The starting design was a 64-residue minibinder, modelled with its first strand and its helix lying against a largely helical patch of a thiamine pyrophosphate-binding protein from Chloroflexota. Every structure and binding effect described here was computed rather than measured.

Target sequence: MPSDQPVATGVSSEEIVSKLKNLGVDHVICIPDSYQKTLIARLTDDPDISFMIACTEDEAIGINAGLYIGGKNPVLVIQNNGIFASINTIKAIPLDAKIPTLMFVGQFQRDPMLPIEESKSRAVRMVEPTLETWGVPYYRIETPEDIGNIELGYKLAHDTLGPVAIIIGAPTI

Starting binder sequence: GTYEVIVYVRPANVDGEDVLEVSIVVTRTDDDGNERTARGTKVLPKDNFRKAAREFLEELKRLL

Along the binder's first strand, V7 rested on target G66 and I69, Y8 on target G62 and I63, V9 on target A65 and I93, and P11 on target A92 and I93. From the binder's helix, F49, R50 and A53 gathered around target I69, while R54 hydrogen-bonded to the backbone of target Y68 and I69. In a binder loop, K46 formed a salt bridge with target D96, close to the like charge of target K91. This design was the first baseline, the best so far, from which each candidate was made and against which it was judged.

The first candidate, F49V, was predicted to bind the target far worse than the baseline. The phenylalanine had reached from the helix to target I69, A97 and I99, and without it the binder could not be placed reliably. Valine was probably too short to span this hydrophobic patch.

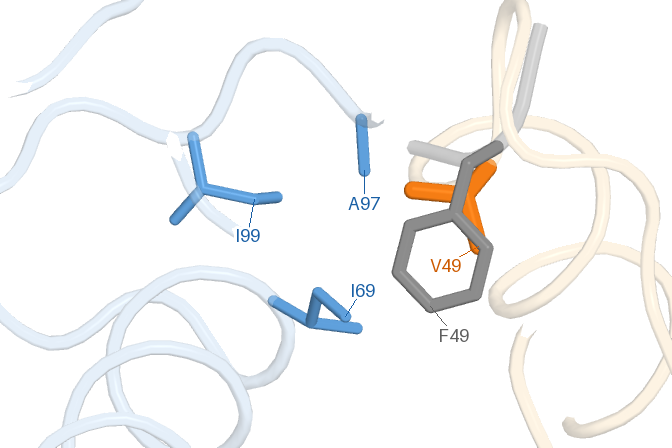
The F49V swap beside target I69, A97 and I99, with the old side chain in gray, the new one in orange and target residues in blue. Throughout, dashed lines are the polar contacts of just the one model drawn; only those that persist from model to model count as bonds in the text.

For K46N/F49W/R50K, the computed interface was much poorer than the baseline's, and no dependable pose emerged. Asparagine could not keep the salt bridge to target D96, tryptophan enlarged the ring facing target A97, and lysine replaced an arginine that had touched target Y68, I69, K98, I99 and L161. Any of the three could have been responsible.

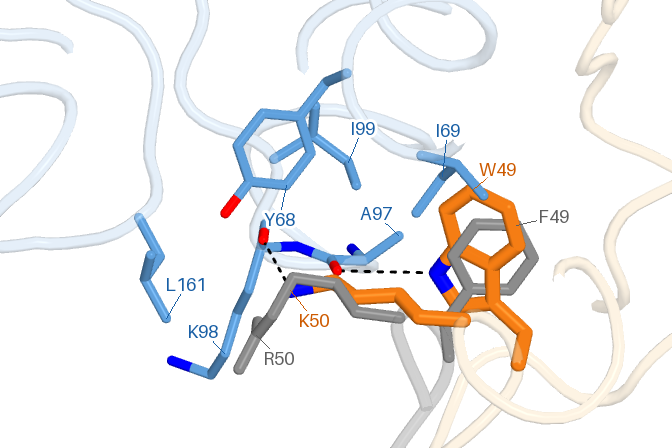
R50K and F49W with target Y68, I69, A97, K98, I99 and L161.

The binder's helix was next altered by A53R, and its predicted grip loosened sharply. Alanine had set its methyl group directly against target I69. The candidate had no trustworthy placement, but a long, charged side chain plausibly did not fit so close a hydrophobic contact.

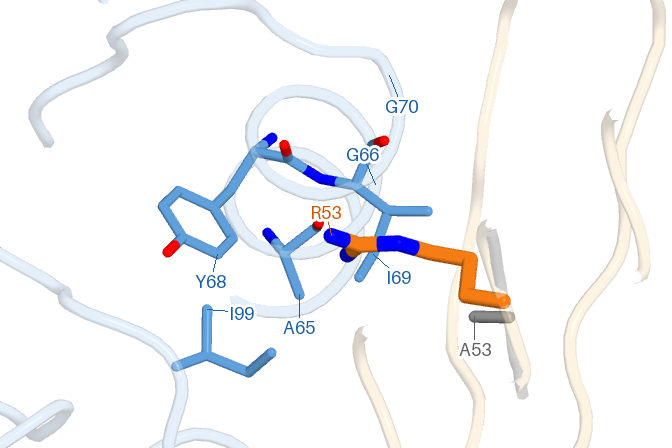
A53R laid onto the earlier design's pose, among target A65, G66, Y68, I69, G70 and I99.

At the same position, A53M was strongly detrimental to modelled binding and also left the pose uncertain. Methionine is uncharged and chemically suited to target I69, so size appeared to be the problem shared by both swaps.

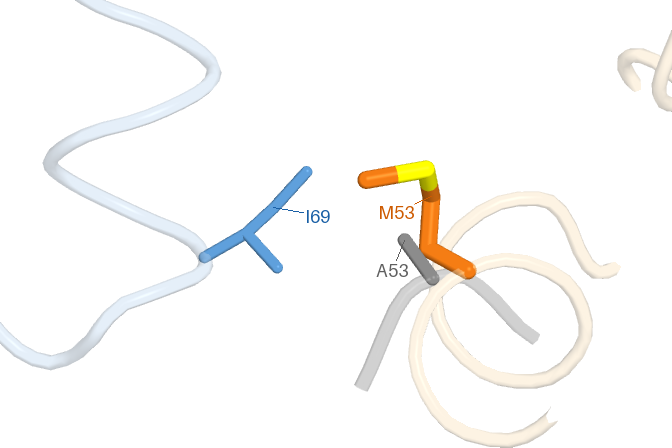
A53M next to target I69.

With L57F, further along the helix, the baseline was expected to remain much the better binder. Leucine had only grazed target I69 and G70, yet the candidate found no convincing position. Such light contacts did not explain so large a loss.

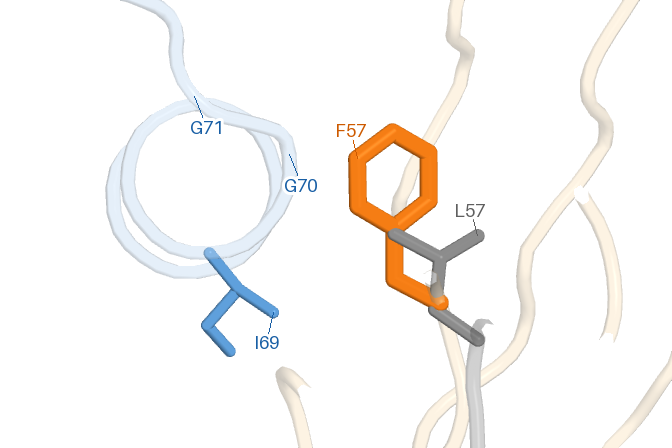
L57F near target I69, G70 and G71.

The K46A/F49Y/R54I candidate's predicted affinity fell steeply, and its pose was unresolved. The swaps removed the charge paired with target D96, added a hydroxyl to the ring on the hydrophobic patch, and took away the side chain that donated hydrogen bonds to the backbone of target Y68 and I69. Their separate costs could not be distinguished.

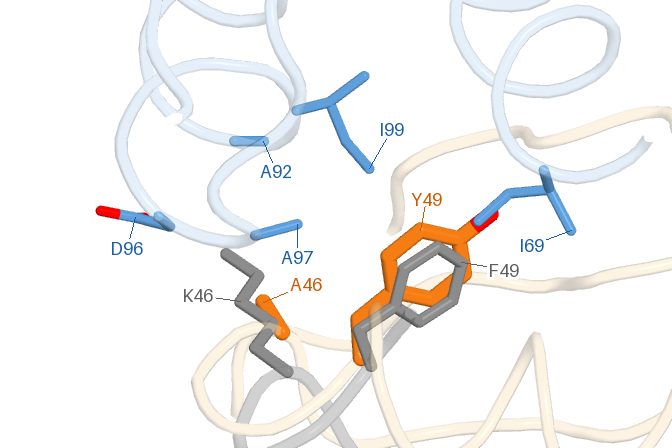
F49Y and K46A with target I69, A92, D96, A97 and I99.

V9T/P11E/K46R, according to the prediction, bound worse than the baseline, and in a shifted pose. Binder T9 exchanged valine's packing on target A65 and I93 for a hydrogen bond to the backbone of target A92. Binder E11 paired with target K91 but lay near the like charge of target D96, whose salt bridge gave way to a hydrogen bond from binder R46 to its backbone. The first strand gained contacts with target G62 and G66, while binder Y8 left target I63 and binder R50 lost both target I69 and its bond to the backbone of target K98. The new contacts apparently did not repay those lost.

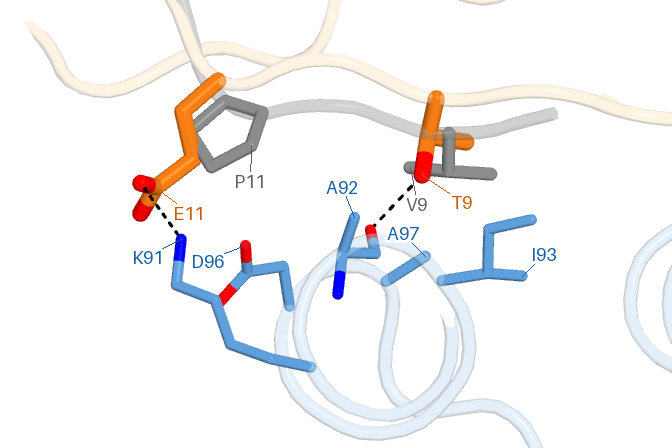
V9T and P11E, with the old binder laid onto the new pose, beside target K91, A92, I93, D96 and A97.

V7L/A53Q/L57V gave a modelled interface far inferior to the baseline's, with no clear docking position. All three original residues had bordered target I69. Glutamine enlarged binder position 53, consistent with the crowding inferred earlier, although the other swaps may have contributed.

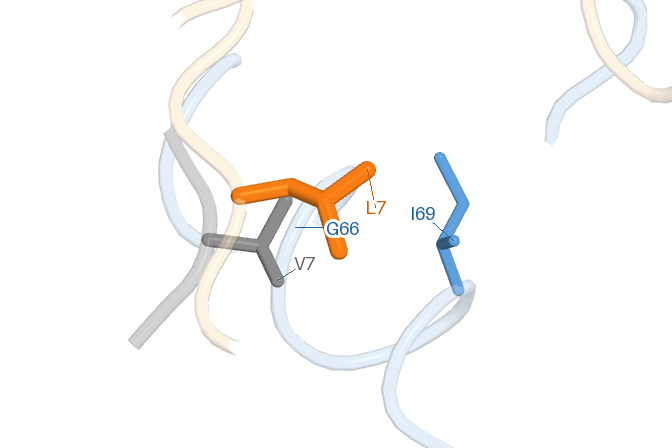
V7L beside target G66 and I69.

Altering the binder by P11R/L20M/K46D greatly weakened its predicted hold, and no pose could be trusted. In the baseline arrangement, arginine would have replaced proline's packing with a positive charge near target K91, and aspartate would have faced target D96, suggesting repulsion at both sites. Binder L20, on the second strand, had only brushed target A92, I93 and A97.

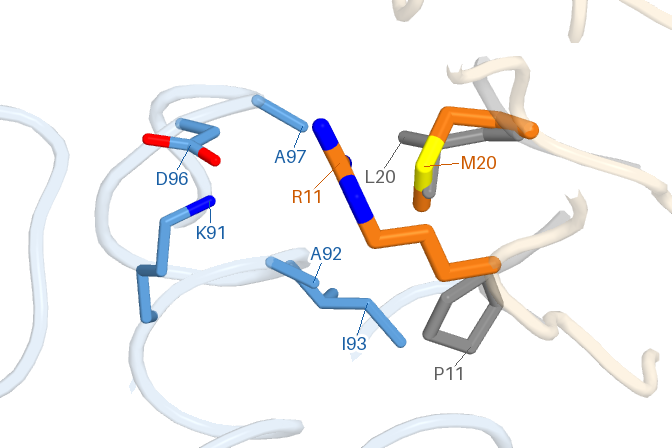
P11R and L20M with target K91, A92, I93, D96 and A97.

D18E, also on the second strand, was beneficial to predicted binding. Aspartate had made no lasting contact, whereas glutamate formed a salt bridge with target K91. One extra methylene seemed to bring the carboxylate within reach, outweighing its closeness to the negative charge of target D96. This candidate became the baseline.

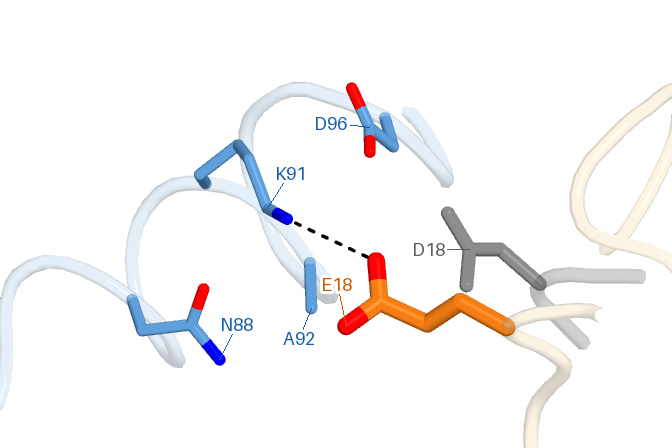
D18E near target N88, K91, A92 and D96.

With V5P/I6V/R50F added, the new baseline was outperformed in the prediction. Binder F50 kept arginine's packing on target Y68 and I69, an aromatic and an aliphatic partner well suited to a phenyl ring, but gave up target K98, I99 and L161. Binder R54 now packed against target I69 and bonded to its backbone, losing the bond to target Y68. On the first strand, binder P5 only skimmed target G70 and binder V6 made no stable contact, like their predecessors. R50F was the most visible change, but its share of the gain was not isolated. All three swaps were carried forward.

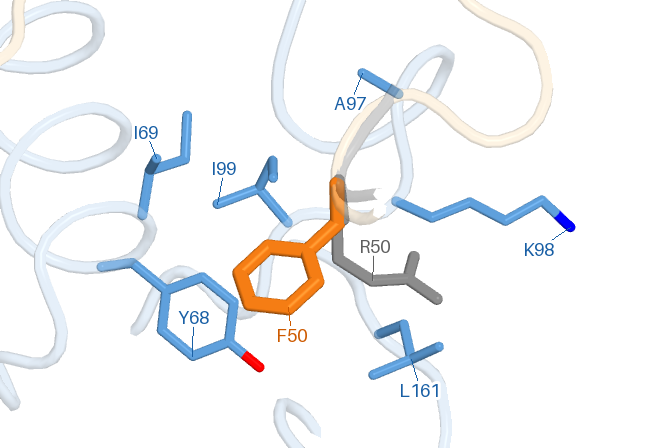
R50F with target Y68, I69, A97, K98, I99 and L161.

The G1P/V7I/V43H candidate's computed affinity increased, and it became the baseline in turn. Isoleucine lay on target G66 and I69 as valine had, perhaps filling the space more fully while retaining the branched shape that suits a strand. Binder positions 1 and 43 had no steady contact before or after, and binder P11 lost its contact with target I93. The contacts alone did not account for the improvement.

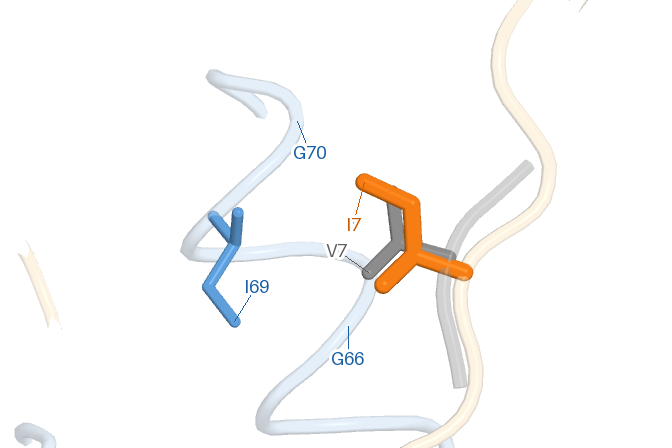
V7I beside target G66, I69 and G70.

V9D/F49W/F50L was predicted to bind far worse than this baseline and could not be docked with confidence. Binder V9 had packed on target A65 and I93 and shared a backbone hydrogen bond with target G62, so aspartate would probably have buried a charge. The other swaps changed both rings around target I69, leaving the cause uncertain.

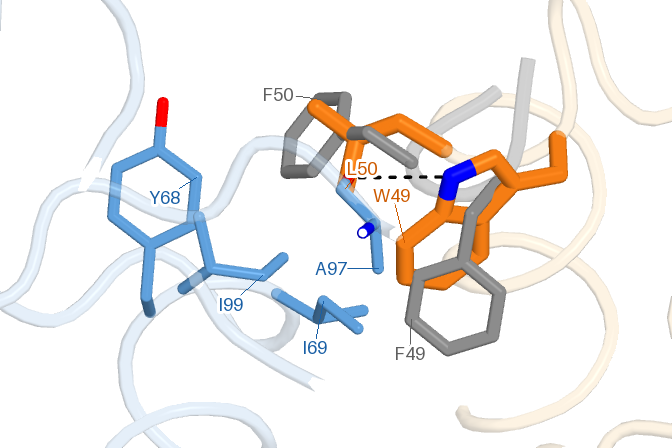
F49W and F50L with target Y68, I69, A97 and I99.

For E18K/K46E/A53L, the computed interface was much worse, and the binder sat differently. The two charge reversals abolished the salt bridges to target K91 and D96, and neither new residue found a steady partner. Binder L53 still touched target I69. Repulsion, added bulk or both could have displaced the binder.

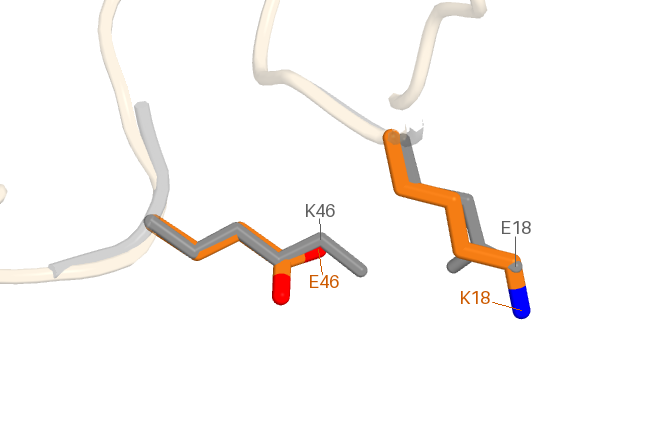
K46E and E18K, with the old binder laid onto the new pose and no target residue near enough to be drawn.

The binder was then altered by P5L/K46L/F50H, which loosened its modelled grip greatly. Binder L5 settled on target G70, while binder I7 lost target I69. Binder L46 still touched target D96 but could not pair with its charge. Binder H50 packed on target Y68 and I99 and bonded to the backbone of target A97 and K98, but left target I69. The lost salt bridge and thinner cover of target I69 may have outweighed the additions.

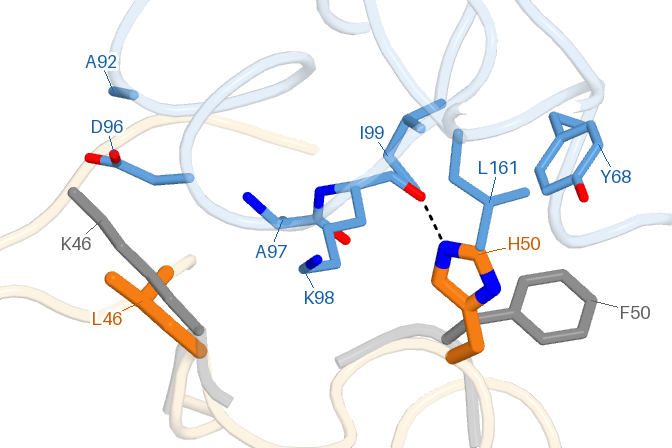
F50H and K46L among target Y68, A92, D96, A97, K98, I99 and L161.

I7M/K46Y/R54F was highly detrimental to expected binding and left the placement in doubt. Methionine put a flexible chain where isoleucine had met target G66 and I69. The two aromatic residues could reproduce neither the salt bridge to target D96 nor arginine's bond to the backbone of target I69, which plausibly contributed.

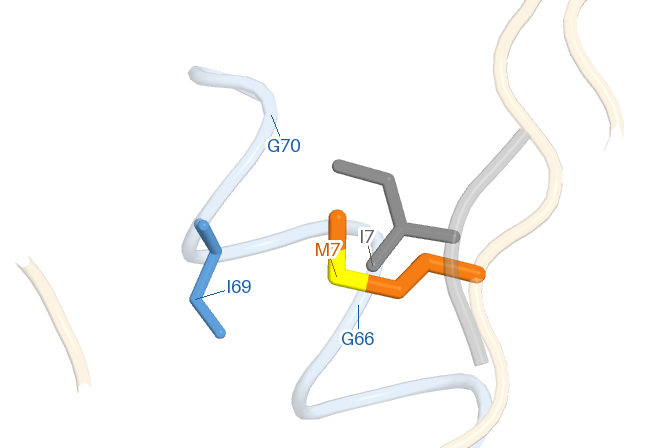
I7M beside target G66, I69 and G70.

With I7N/V9Y/E18Q, the baseline remained by far the better predicted binder. The pose changed, leaving binder N7 and Y9 in only glancing contact with target I69, and neutral binder Q18 without the salt bridge to target K91. A polar residue and a bulky one were probably poor substitutes for the strand's compact hydrophobic pair.

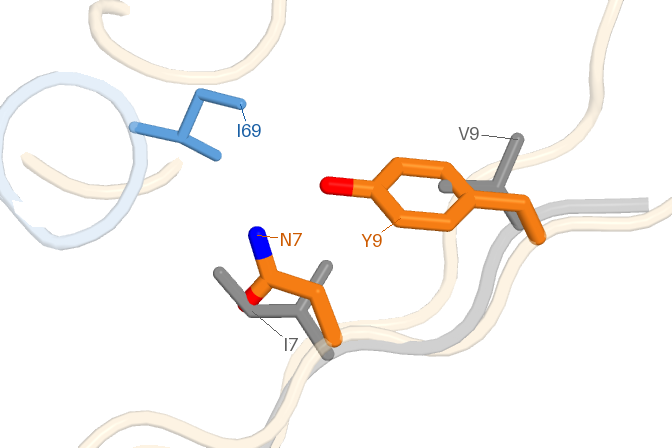
V9Y and I7N near target I69, with the old binder laid onto the new pose.

The best design overall was therefore the one carrying G1P/V5P/I6V/V7I/D18E/V43H/R50F. It was predicted to bind far better than the starting design, through a confidently modelled interface.

Final binder sequence: PTYEPVIYVRPANVDGEEVLEVSIVVTRTDDDGNERTARGTKHLPKDNFFKAAREFLEELKRLL

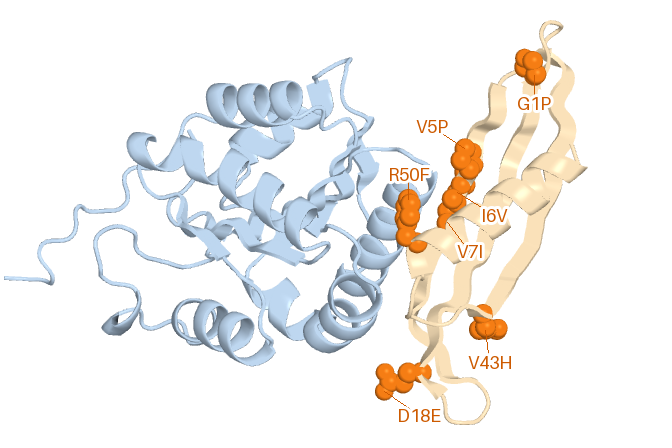
The whole final complex, with the target in pale blue, the binder in pale orange and side chains that differ from the start as orange spheres.

Taken together, the predictions favored a binder that enclosed target I69 in closely fitting hydrophobic side chains. On the binder's helix, this meant phenylalanine at 49, a small alanine at 53 and leucine rather than phenylalanine at 57, each supported by single swaps. Combined swaps also pointed to phenylalanine at 50 and to arginine at 54 for bonding to the target backbone. On the binder's first strand, they favored compact, branched hydrophobic residues at 7 and 9, while Y8, never varied, lay on target E59, G62 and I63, and P11 on target A92.

At the charged edge, the predictions favored glutamate at binder position 18, long enough to reach target K91, and lysine at binder position 46 opposite target D96, although that lysine was never swapped alone. They disfavored added bulk at binder position 53 and a small side chain at 49, as well as combinations that made 7 or 9 polar, enlarged the ring at 49, or removed or reversed either paired charge.